# Side-chain edits in a minibinder against a DUF3768 domain-containing protein

The target was a DUF3768 domain-containing protein from Alphaproteobacteria.

Target sequence: MLTLVVTTRDRVRTLNDQLRQQQTGGTIVTTPGVRALGAAAVAATLRAIAAFDDFGAYNDPFDEHEFGSVVIEGQTVWFKVEAYDLDLRWHSPDPADPAVTHRIMTLMLPREY

Starting binder sequence: NEQAEKVFKAFVELARKGGLDEEDVKTVEELFNNLDKLSLKEIAELMILIKKLHQEFQDNPGISEEDKDKFLILSKTAMLVVERADREKAAAMR

In silico complex, binder last:
Amino acid sequence: MLTLVVTTRDRVRTLNDQLRQQQTGGTIVTTPGVRALGAAAVAATLRAIAAFDDFGAYNDPFDEHEFGSVVIEGQTVWFKVEAYDLDLRWHSPDPADPAVTHRIMTLMLPREY
Amino acid sequence: NEQAEKVFKAFVELARKGGLDEEDVKTVEELFNNLDKLSLKEIAELMILIKKLHQEFQDNPGISEEDKDKFLILSKTAMLVVERADREKAAAMR
């Protein structure tokens, strides 16, 4: 058999998708602009983000599913998944390893970038 | 990475279409073309210039909203590429 080699990229993508689609394996945070949309809009945004599949060359050059854009009732909202060390001080020493990673998905408005 | 090159090419093309500061655009292009050889200081300079060009593009009233939307995505994505290079360079120096 070909070795079941799960690349670092594949593992990172799987963990990012888990947080995005299942809201597990990390922390989800919202910016003031996203919170101001109201609880119902935030919930709809999270459902749209979970369903998002428009990853391509111009938003996902590493195929890790770390960034995307959805539109809820005319409002564009971005999501970004970032992998930090457990102290939330620096990037994770190994973003493919949940034991040393604090993964955060942030919902933000484009103007808050 | 072939996809990263597409992102930067599109970023530079839109920056020029928007009439942004040509010296800044040339500097970004040169730094990106040498991304794997940049020092941490040069990578930091590249990040600053991408943000500067992003702000200039958004502030330009002569640019269509469609092009502003495209540039927003491209500048964020270009930053993801450069942040990756920053992390990899920093890790190699440990």

All structures and outcomes described here were computed, and none was confirmed by experiment.

## Helices 1 and 4 along the target's acidic loop

The first mutant, R84K, altered an arginine on binder helix 4 that lay against target Phe62 and formed salt bridges with Glu64 and Glu66. The predicted result was a loss of binding. Lysine kept the contacts with Phe62 and Glu64, but lost Glu66 and sat near the like charge of target Arg9. The broad guanidinium group of arginine was probably better suited to spanning two carboxylates, and the starting design was retained.

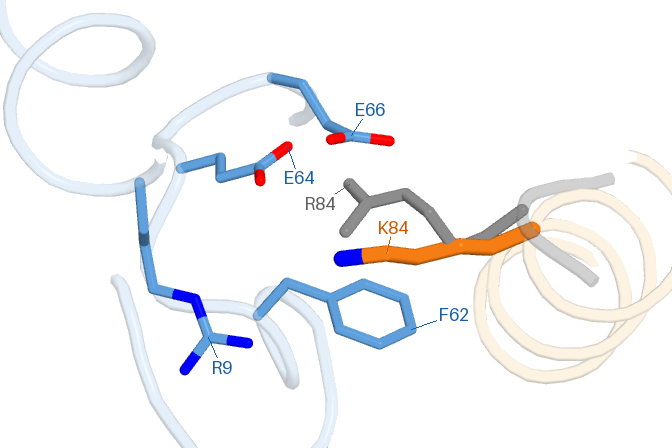
R84K beside target Arg9, Phe62, Glu64 and Glu66, with the old side chain in gray, the new one in orange and target residues in blue. In every panel, a dashed line is a polar contact in that particular model; the text goes by what most predictions agree on, which may be fewer bonds.

Q3N shortened a glutamine on binder helix 1 that touched target Ala57 and Pro61. This mutant was predicted to bind more strongly than the starting design. Asparagine kept both contacts and added a hydrogen bond to the backbone of Pro61, while binder Lys6 came against target Tyr58. The shorter side chain seemed to place its amide at a better distance from the loop. Q3N was carried forward.

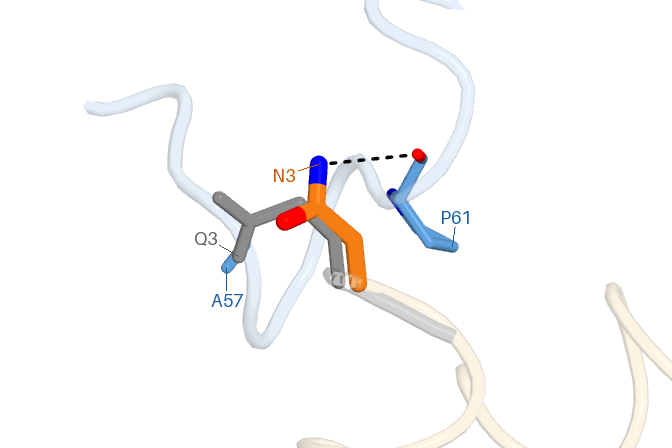
Q3N with target Ala57 and Pro61.

L80K replaced a helix 4 leucine that rested on target Phe67 and Lys80. Introduced into this binder, it was a setback for predicted binding. The new lysine left both partners for a salt bridge with target Glu66. Binder Arg84 lost its own bridge to that glutamate, and binder Asn1 lost a hydrogen bond to the target backbone. The edit may have traded nonpolar packing for a charge pair that merely displaced another, and it was dropped.

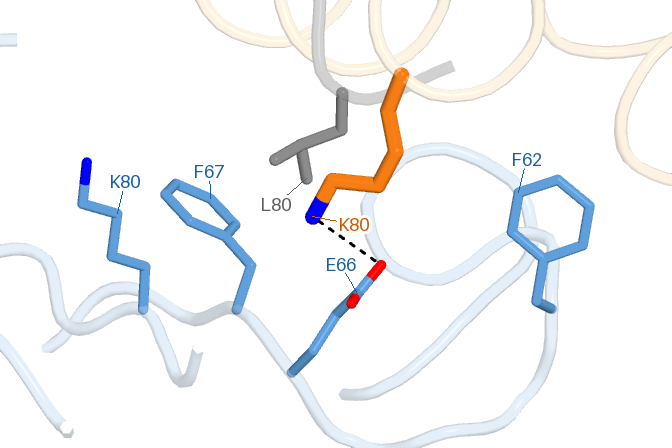
L80K among target Phe62, Glu66, Phe67 and Lys80.

R84A cut back the binder arginine that touched target Phe62, bridged Glu64 and Glu66 and, in this design, also lay near Arg9. The prediction was a loss of binding relative to the best design so far. Alanine still reached Phe62 but could form neither bridge, and the hydrogen bond from binder Asn1 again disappeared. The two bridges apparently outweighed any repulsion from target Arg9, so the arginine stayed.

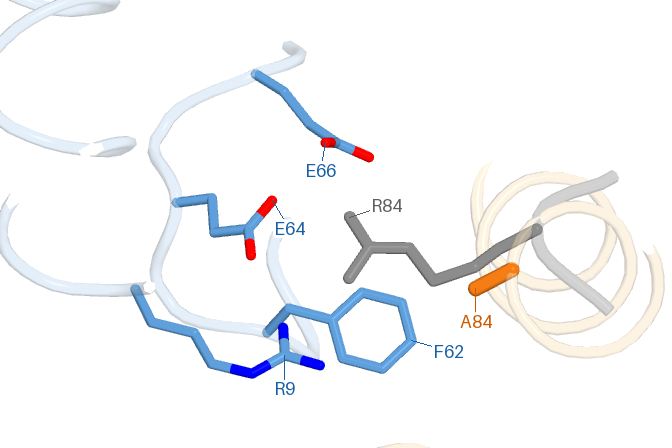
R84A with target Arg9, Phe62, Glu64 and Glu66.

## The binder's periphery and the target's aromatic residues

R94Q changed the binder's C-terminal residue, which had no consistent partner on the target. The mutant was predicted to bind about as strongly as the best design so far. Glutamine was likewise unengaged, which suggested that the charge at this position mattered little. Although binder Leu80 picked up a contact with target Glu66, the edit was not kept.

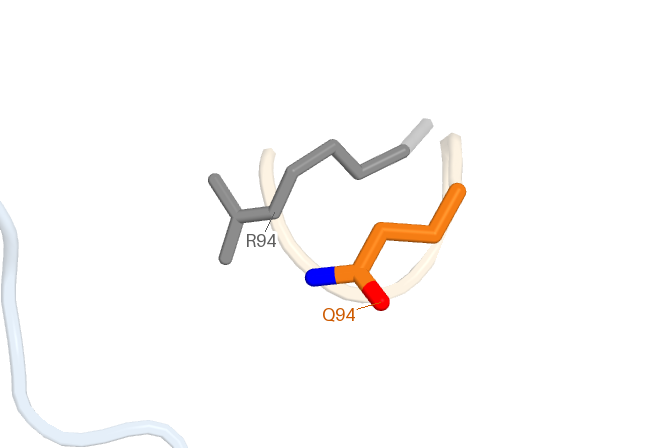
R94Q, with the old binder laid onto the new pose and no target residue close enough to be drawn.

K76S shortened a helix 4 lysine that lay across target Phe67, Trp78 and Tyr113, close to the like charge of target Lys80. In this binder, the edit set predicted binding back. Serine removed the charge conflict and still touched all three aromatic residues, but so small a side chain presumably covered much less of their surface. The edit was discarded.

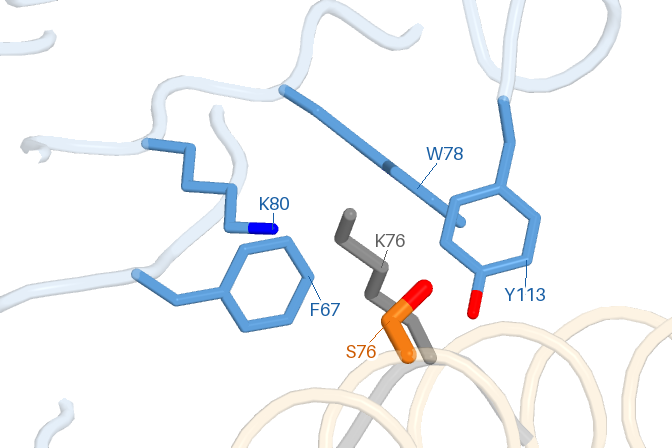
K76S facing target Phe67, Trp78, Lys80 and Tyr113.

V7R put arginine in place of a helix 1 valine that sat against target Tyr58. The computed effect on binding was a large loss. The binder could no longer be placed reliably on the target, so no new contacts could be assigned. A long, charged side chain plausibly did not fit where a compact nonpolar one had met the tyrosine ring, and valine was retained.

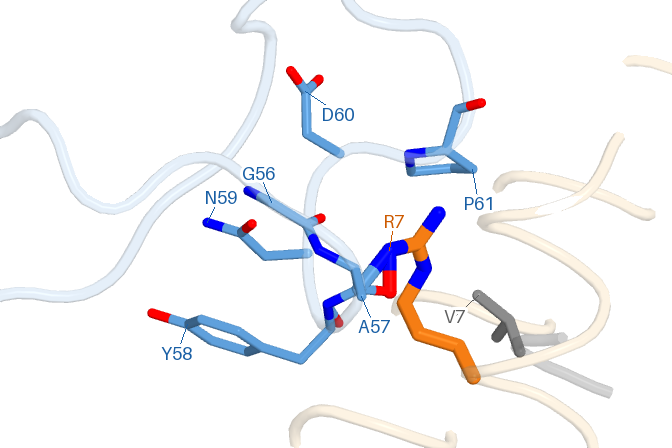
V7R beside the target segment from Gly56 to Pro61, including Tyr58.

I50Q/I63V changed two binder isoleucines, one in helix 3 and one in a loop, neither in regular contact with the target. This mutant was predicted to bind more strongly than the best design so far. Neither new residue engaged the target, although the neighboring binder Lys51 now touched target Tyr113. The contacts offered no direct explanation, and the two edits could not be credited separately. Both were carried forward alongside Q3N.

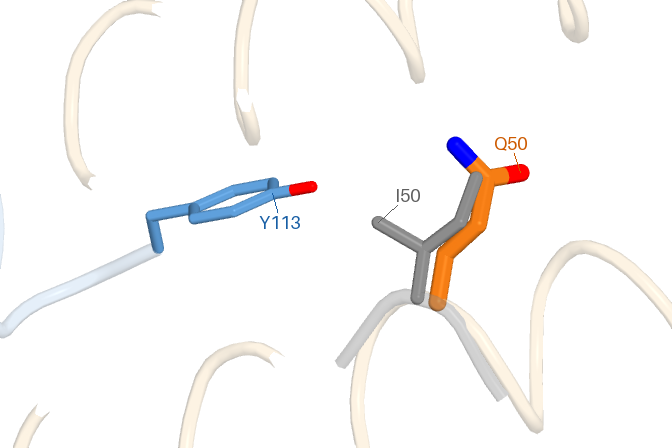
I50Q with target Tyr113.

K76Y placed a ring where the binder's lysine had touched target Phe67, Trp78 and Tyr113 and approached the charge of Lys80. Introduced here, it improved predicted binding. Tyrosine made contact with all four residues. Elsewhere, binder Thr77 gained target Phe67, binder Leu80 shifted from Phe67 to Glu66, and binder Lys51 left Tyr113. A broad, uncharged side chain probably suited the aromatic patch while relieving repulsion from the target's lysine. K76Y joined the best design so far.

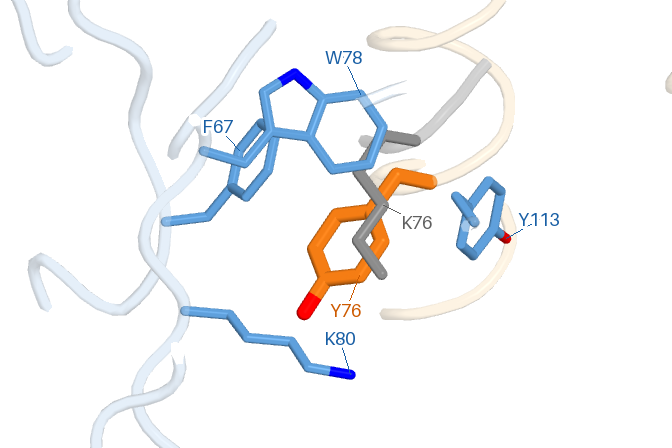
K76Y among target Phe67, Trp78, Lys80 and Tyr113.

## The middle of helix 4 and the tip of helix 1

V81W enlarged a helix 4 valine that nestled against target Pro61 and Phe62. The prediction was a large loss of binding. Tryptophan touched the same two residues, but binder Arg84 lost its bridge to target Glu66, binder Asn3 its packing against Pro61, and binder Thr77 its contact with Phe67. The bulky indole seemed to act as a wedge that loosened the surrounding interface, and it was not adopted.

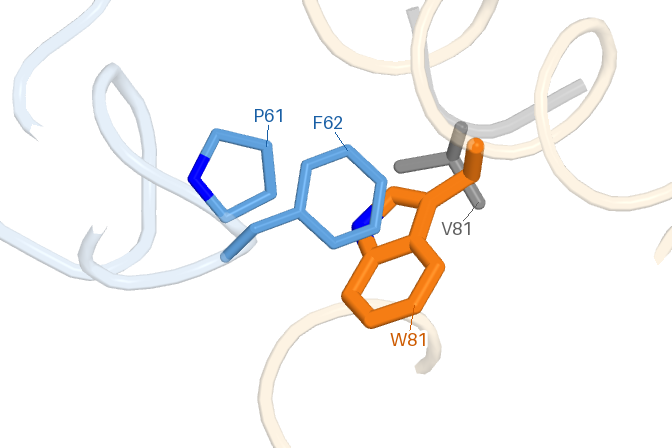
V81W against target Pro61 and Phe62.

M79N replaced a helix 4 methionine that only grazed target Tyr113. The mutant was expected to bind about as well as the best design so far. Asparagine made the same marginal contact, suggesting that the position lay too far toward the rim for this change in size and polarity to matter. Methionine was kept.

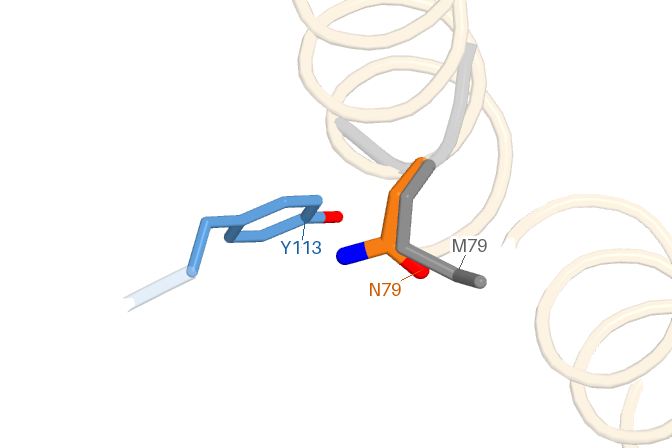
M79N near target Tyr113.

I73Y/T77L altered consecutive turns of helix 4. Binder Ile73 had touched target Asn59 and Phe67, while binder Thr77 had contacted Tyr58, Asn59, Pro61 and Phe67 and formed a hydrogen bond to the Tyr58 backbone. Together, the edits were a severe setback for modelled binding. The tyrosine added target Trp78, but the leucine kept only Asn59 and Phe67, and binder His54 lost target Tyr113. Loss of the hydrogen bond was a plausible cause, although this mutant did not isolate it. Neither edit was kept.

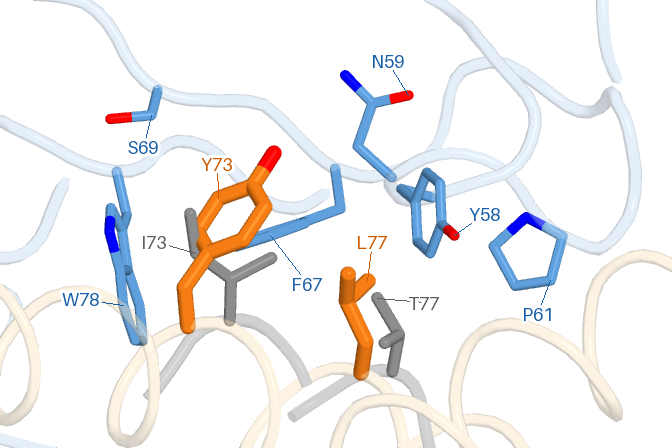
I73Y/T77L with target Tyr58, Asn59, Pro61, Phe67, Ser69 and Trp78.

Y76R exchanged the binder tyrosine lying on target Phe67, Trp78, Lys80 and Tyr113 for arginine. The computed outcome was a large loss of binding. Arginine reached the three aromatic residues but brought a positive charge back beside target Lys80, and binder Thr77 lost Phe67. Repulsion and the missing ring probably both contributed, and tyrosine remained.

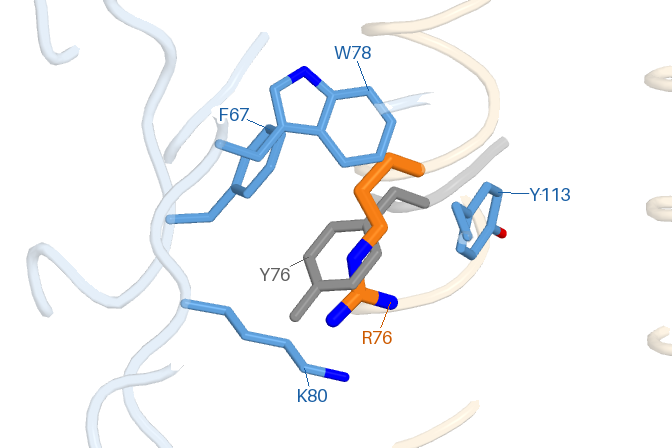
Y76R with target Phe67, Trp78, Lys80 and Tyr113.

N3I replaced the helix 1 asparagine that touched target Ala57 and Pro61 and bonded to the Pro61 backbone. This binder was predicted to bind more weakly than the best design so far. Isoleucine preserved the packing without the hydrogen bond. Binder Lys6 also left target Tyr58, and binder Ile73 left Asn59 and Phe67. As the comparison with glutamine had suggested, a well-placed polar group seemed to matter more here than contact alone, and asparagine was retained.

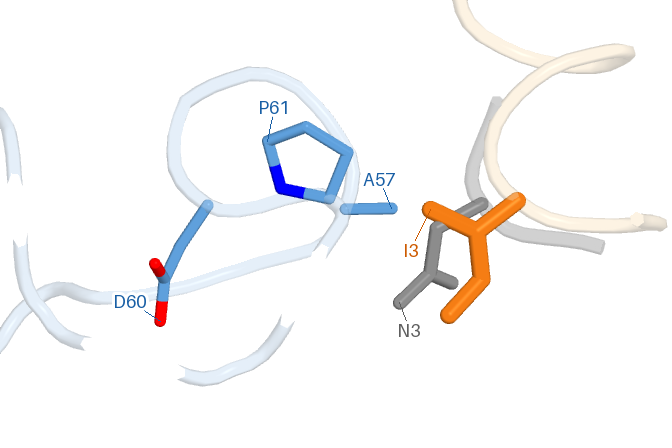
N3I beside target Ala57, Asp60 and Pro61.

## Helix 4 between the target's loop and strands

Y76F removed only the hydroxyl from the binder tyrosine that contacted target Phe67, Trp78, Lys80 and Tyr113. In this design, it was a setback for predicted binding. Phenylalanine kept all four partners, and although binder Thr77 lost Phe67, other contacts appeared, including a salt bridge from binder Glu83 to target Lys80. The contacts thus did not readily explain the result. The hydroxyl appeared useful even though no hydrogen bond was assigned to it, and the edit was dropped.

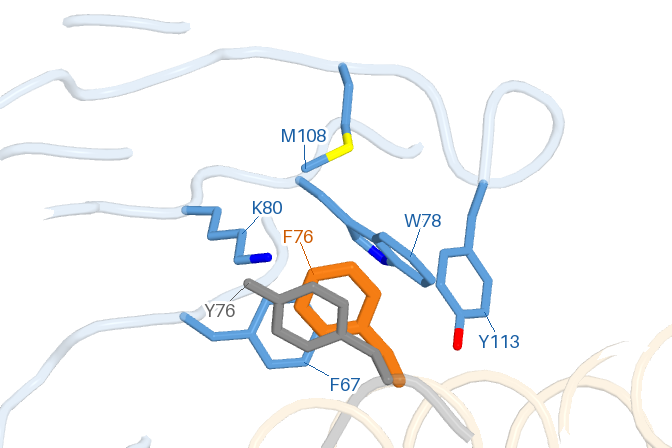
Y76F among target Phe67, Trp78, Lys80, Met108 and Tyr113.

I73K/T77S changed the binder isoleucine on target Asn59 and Phe67, together with the threonine that lay along the target loop and bonded to the Tyr58 backbone. The prediction was essentially no change in binding. Serine kept the hydrogen bond but none of the packing, lysine touched target Phe67 and Trp78, and binder Gln58 reached target Arg111. Set against I73Y/T77L, this suggested that the hydroxyl was the key feature of binder position 77, though the new contacts may have offset a cost. The pair was not carried forward.

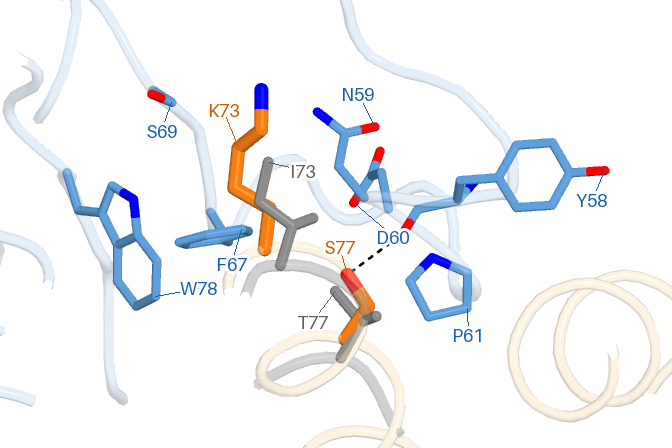
I73K/T77S with target Tyr58, Asn59, Pro61, Phe67 and Trp78.

L74Y/V81D replaced two nonpolar binder residues, the leucine against target Tyr58 and the valine against Pro61 and Phe62. The mutant was predicted to bind far more weakly than the best design so far. No dependable arrangement of the complex emerged. Tyrosine may have crowded target Tyr58, or aspartate may have been costly to bury against nonpolar rings, but their effects could not be separated. Both edits were discarded.

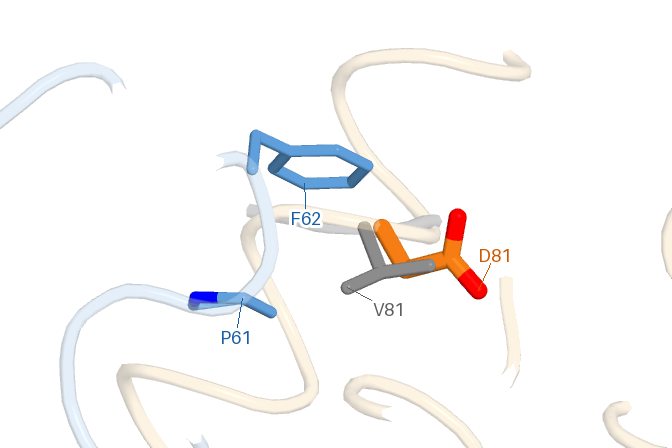
V81D beside target Pro61 and Phe62.

L72M/I73Y changed adjacent helix 4 residues, the leucine on target Trp78 and Pro110 and the isoleucine on Asn59 and Phe67. Introduced together, they were neutral for predicted binding. Methionine kept the leucine's partners, while tyrosine formed a hydrogen bond to target Asn59 and extended to Gly68, Ser69 and Trp78. Binder Thr77 lost Phe67, and the pair was not adopted. Tolerance of tyrosine here pointed to T77L as the likelier liability in I73Y/T77L, unless methionine had masked a cost.

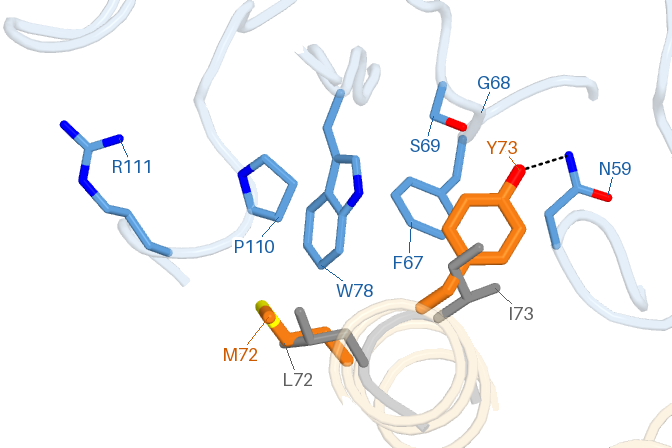
L72M/I73Y with target Asn59, Phe67, Gly68, Ser69, Trp78 and Pro110.

Y76R/A85E replaced the binder tyrosine on the target's aromatic patch and Lys80, along with a helix 4 alanine that had no lasting target contact. The computed result was a large loss of binding. Glutamate found no partner on the target, while arginine again sat near the like charge of target Lys80 and binder Thr77 again lost Phe67. Because Y76R alone had also caused a large loss, it probably sufficed to explain this one. Neither edit was kept.

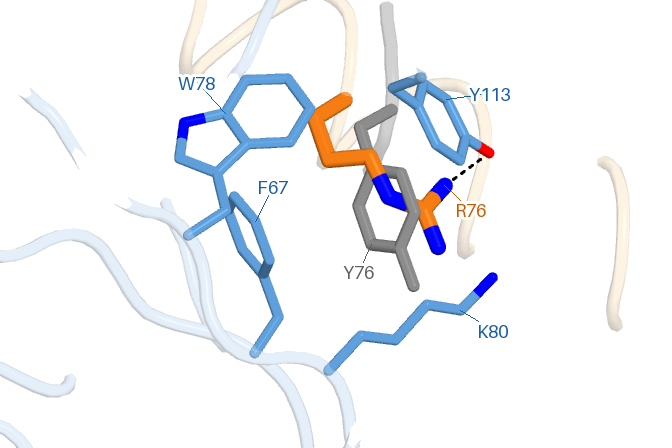
Y76R beside target Phe67, Trp78, Lys80 and Tyr113.

## The interface as a whole

The best design overall carried Q3N/I50Q/I63V/K76Y. It was predicted to bind far better than the starting design, and its interface was modelled with confidence.

Final binder sequence: NENAEKVFKAFVELARKGGLDEEDVKTVEELFNNLDKLSLKEIAELMILQKKLHQEFQDNPGVSEEDKDKFLILSYTAMLVVERADREKAAAMR

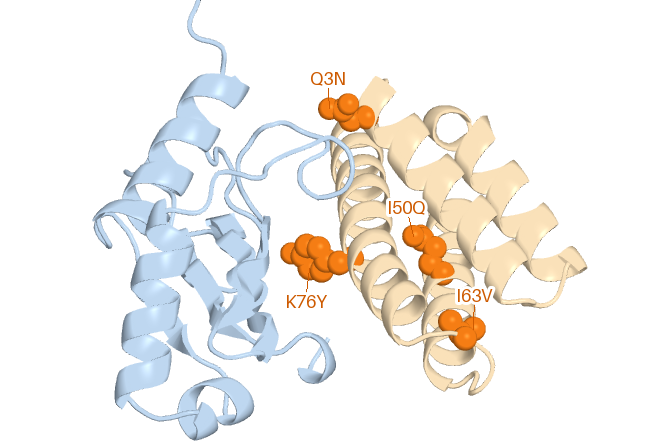
The whole final complex, with the target in pale blue, the binder in pale orange and the side chains that differ from the start as orange spheres.

The predictions favored a binder that held the target loop around Tyr58 and Pro61 through hydrogen bonds to its backbone. Asparagine at binder position 3 supplied one, which glutamine and isoleucine did not. A hydroxyl at position 77 supplied the other, with serine tolerated in place of threonine in a double mutant. Around these bonds, the favored side chains were nonpolar and modest in size, with binder Val7 and Leu74 against target Tyr58, and binder Val81 against Pro61 and Phe62.

On the target patch formed by Phe67, Trp78, Lys80 and Tyr113, the predictions preferred tyrosine at binder position 76 to every alternative tried. They also favored arginine at position 84, where it bridged target Glu64 and Glu66, and leucine over a competing lysine at position 80. Binder positions 72, 73, 79 and 94 accepted some substitutions without benefit, whereas I50Q/I63V helped as a pair for reasons that remained unclear.

The changes to avoid, on these predictions, were a positive charge or a very small residue at binder position 76, a long charged residue at position 7 and a bulky ring at position 81. Double mutants also cast suspicion on aspartate at 81, tyrosine at 74 and leucine at 77, although none of these was tested alone.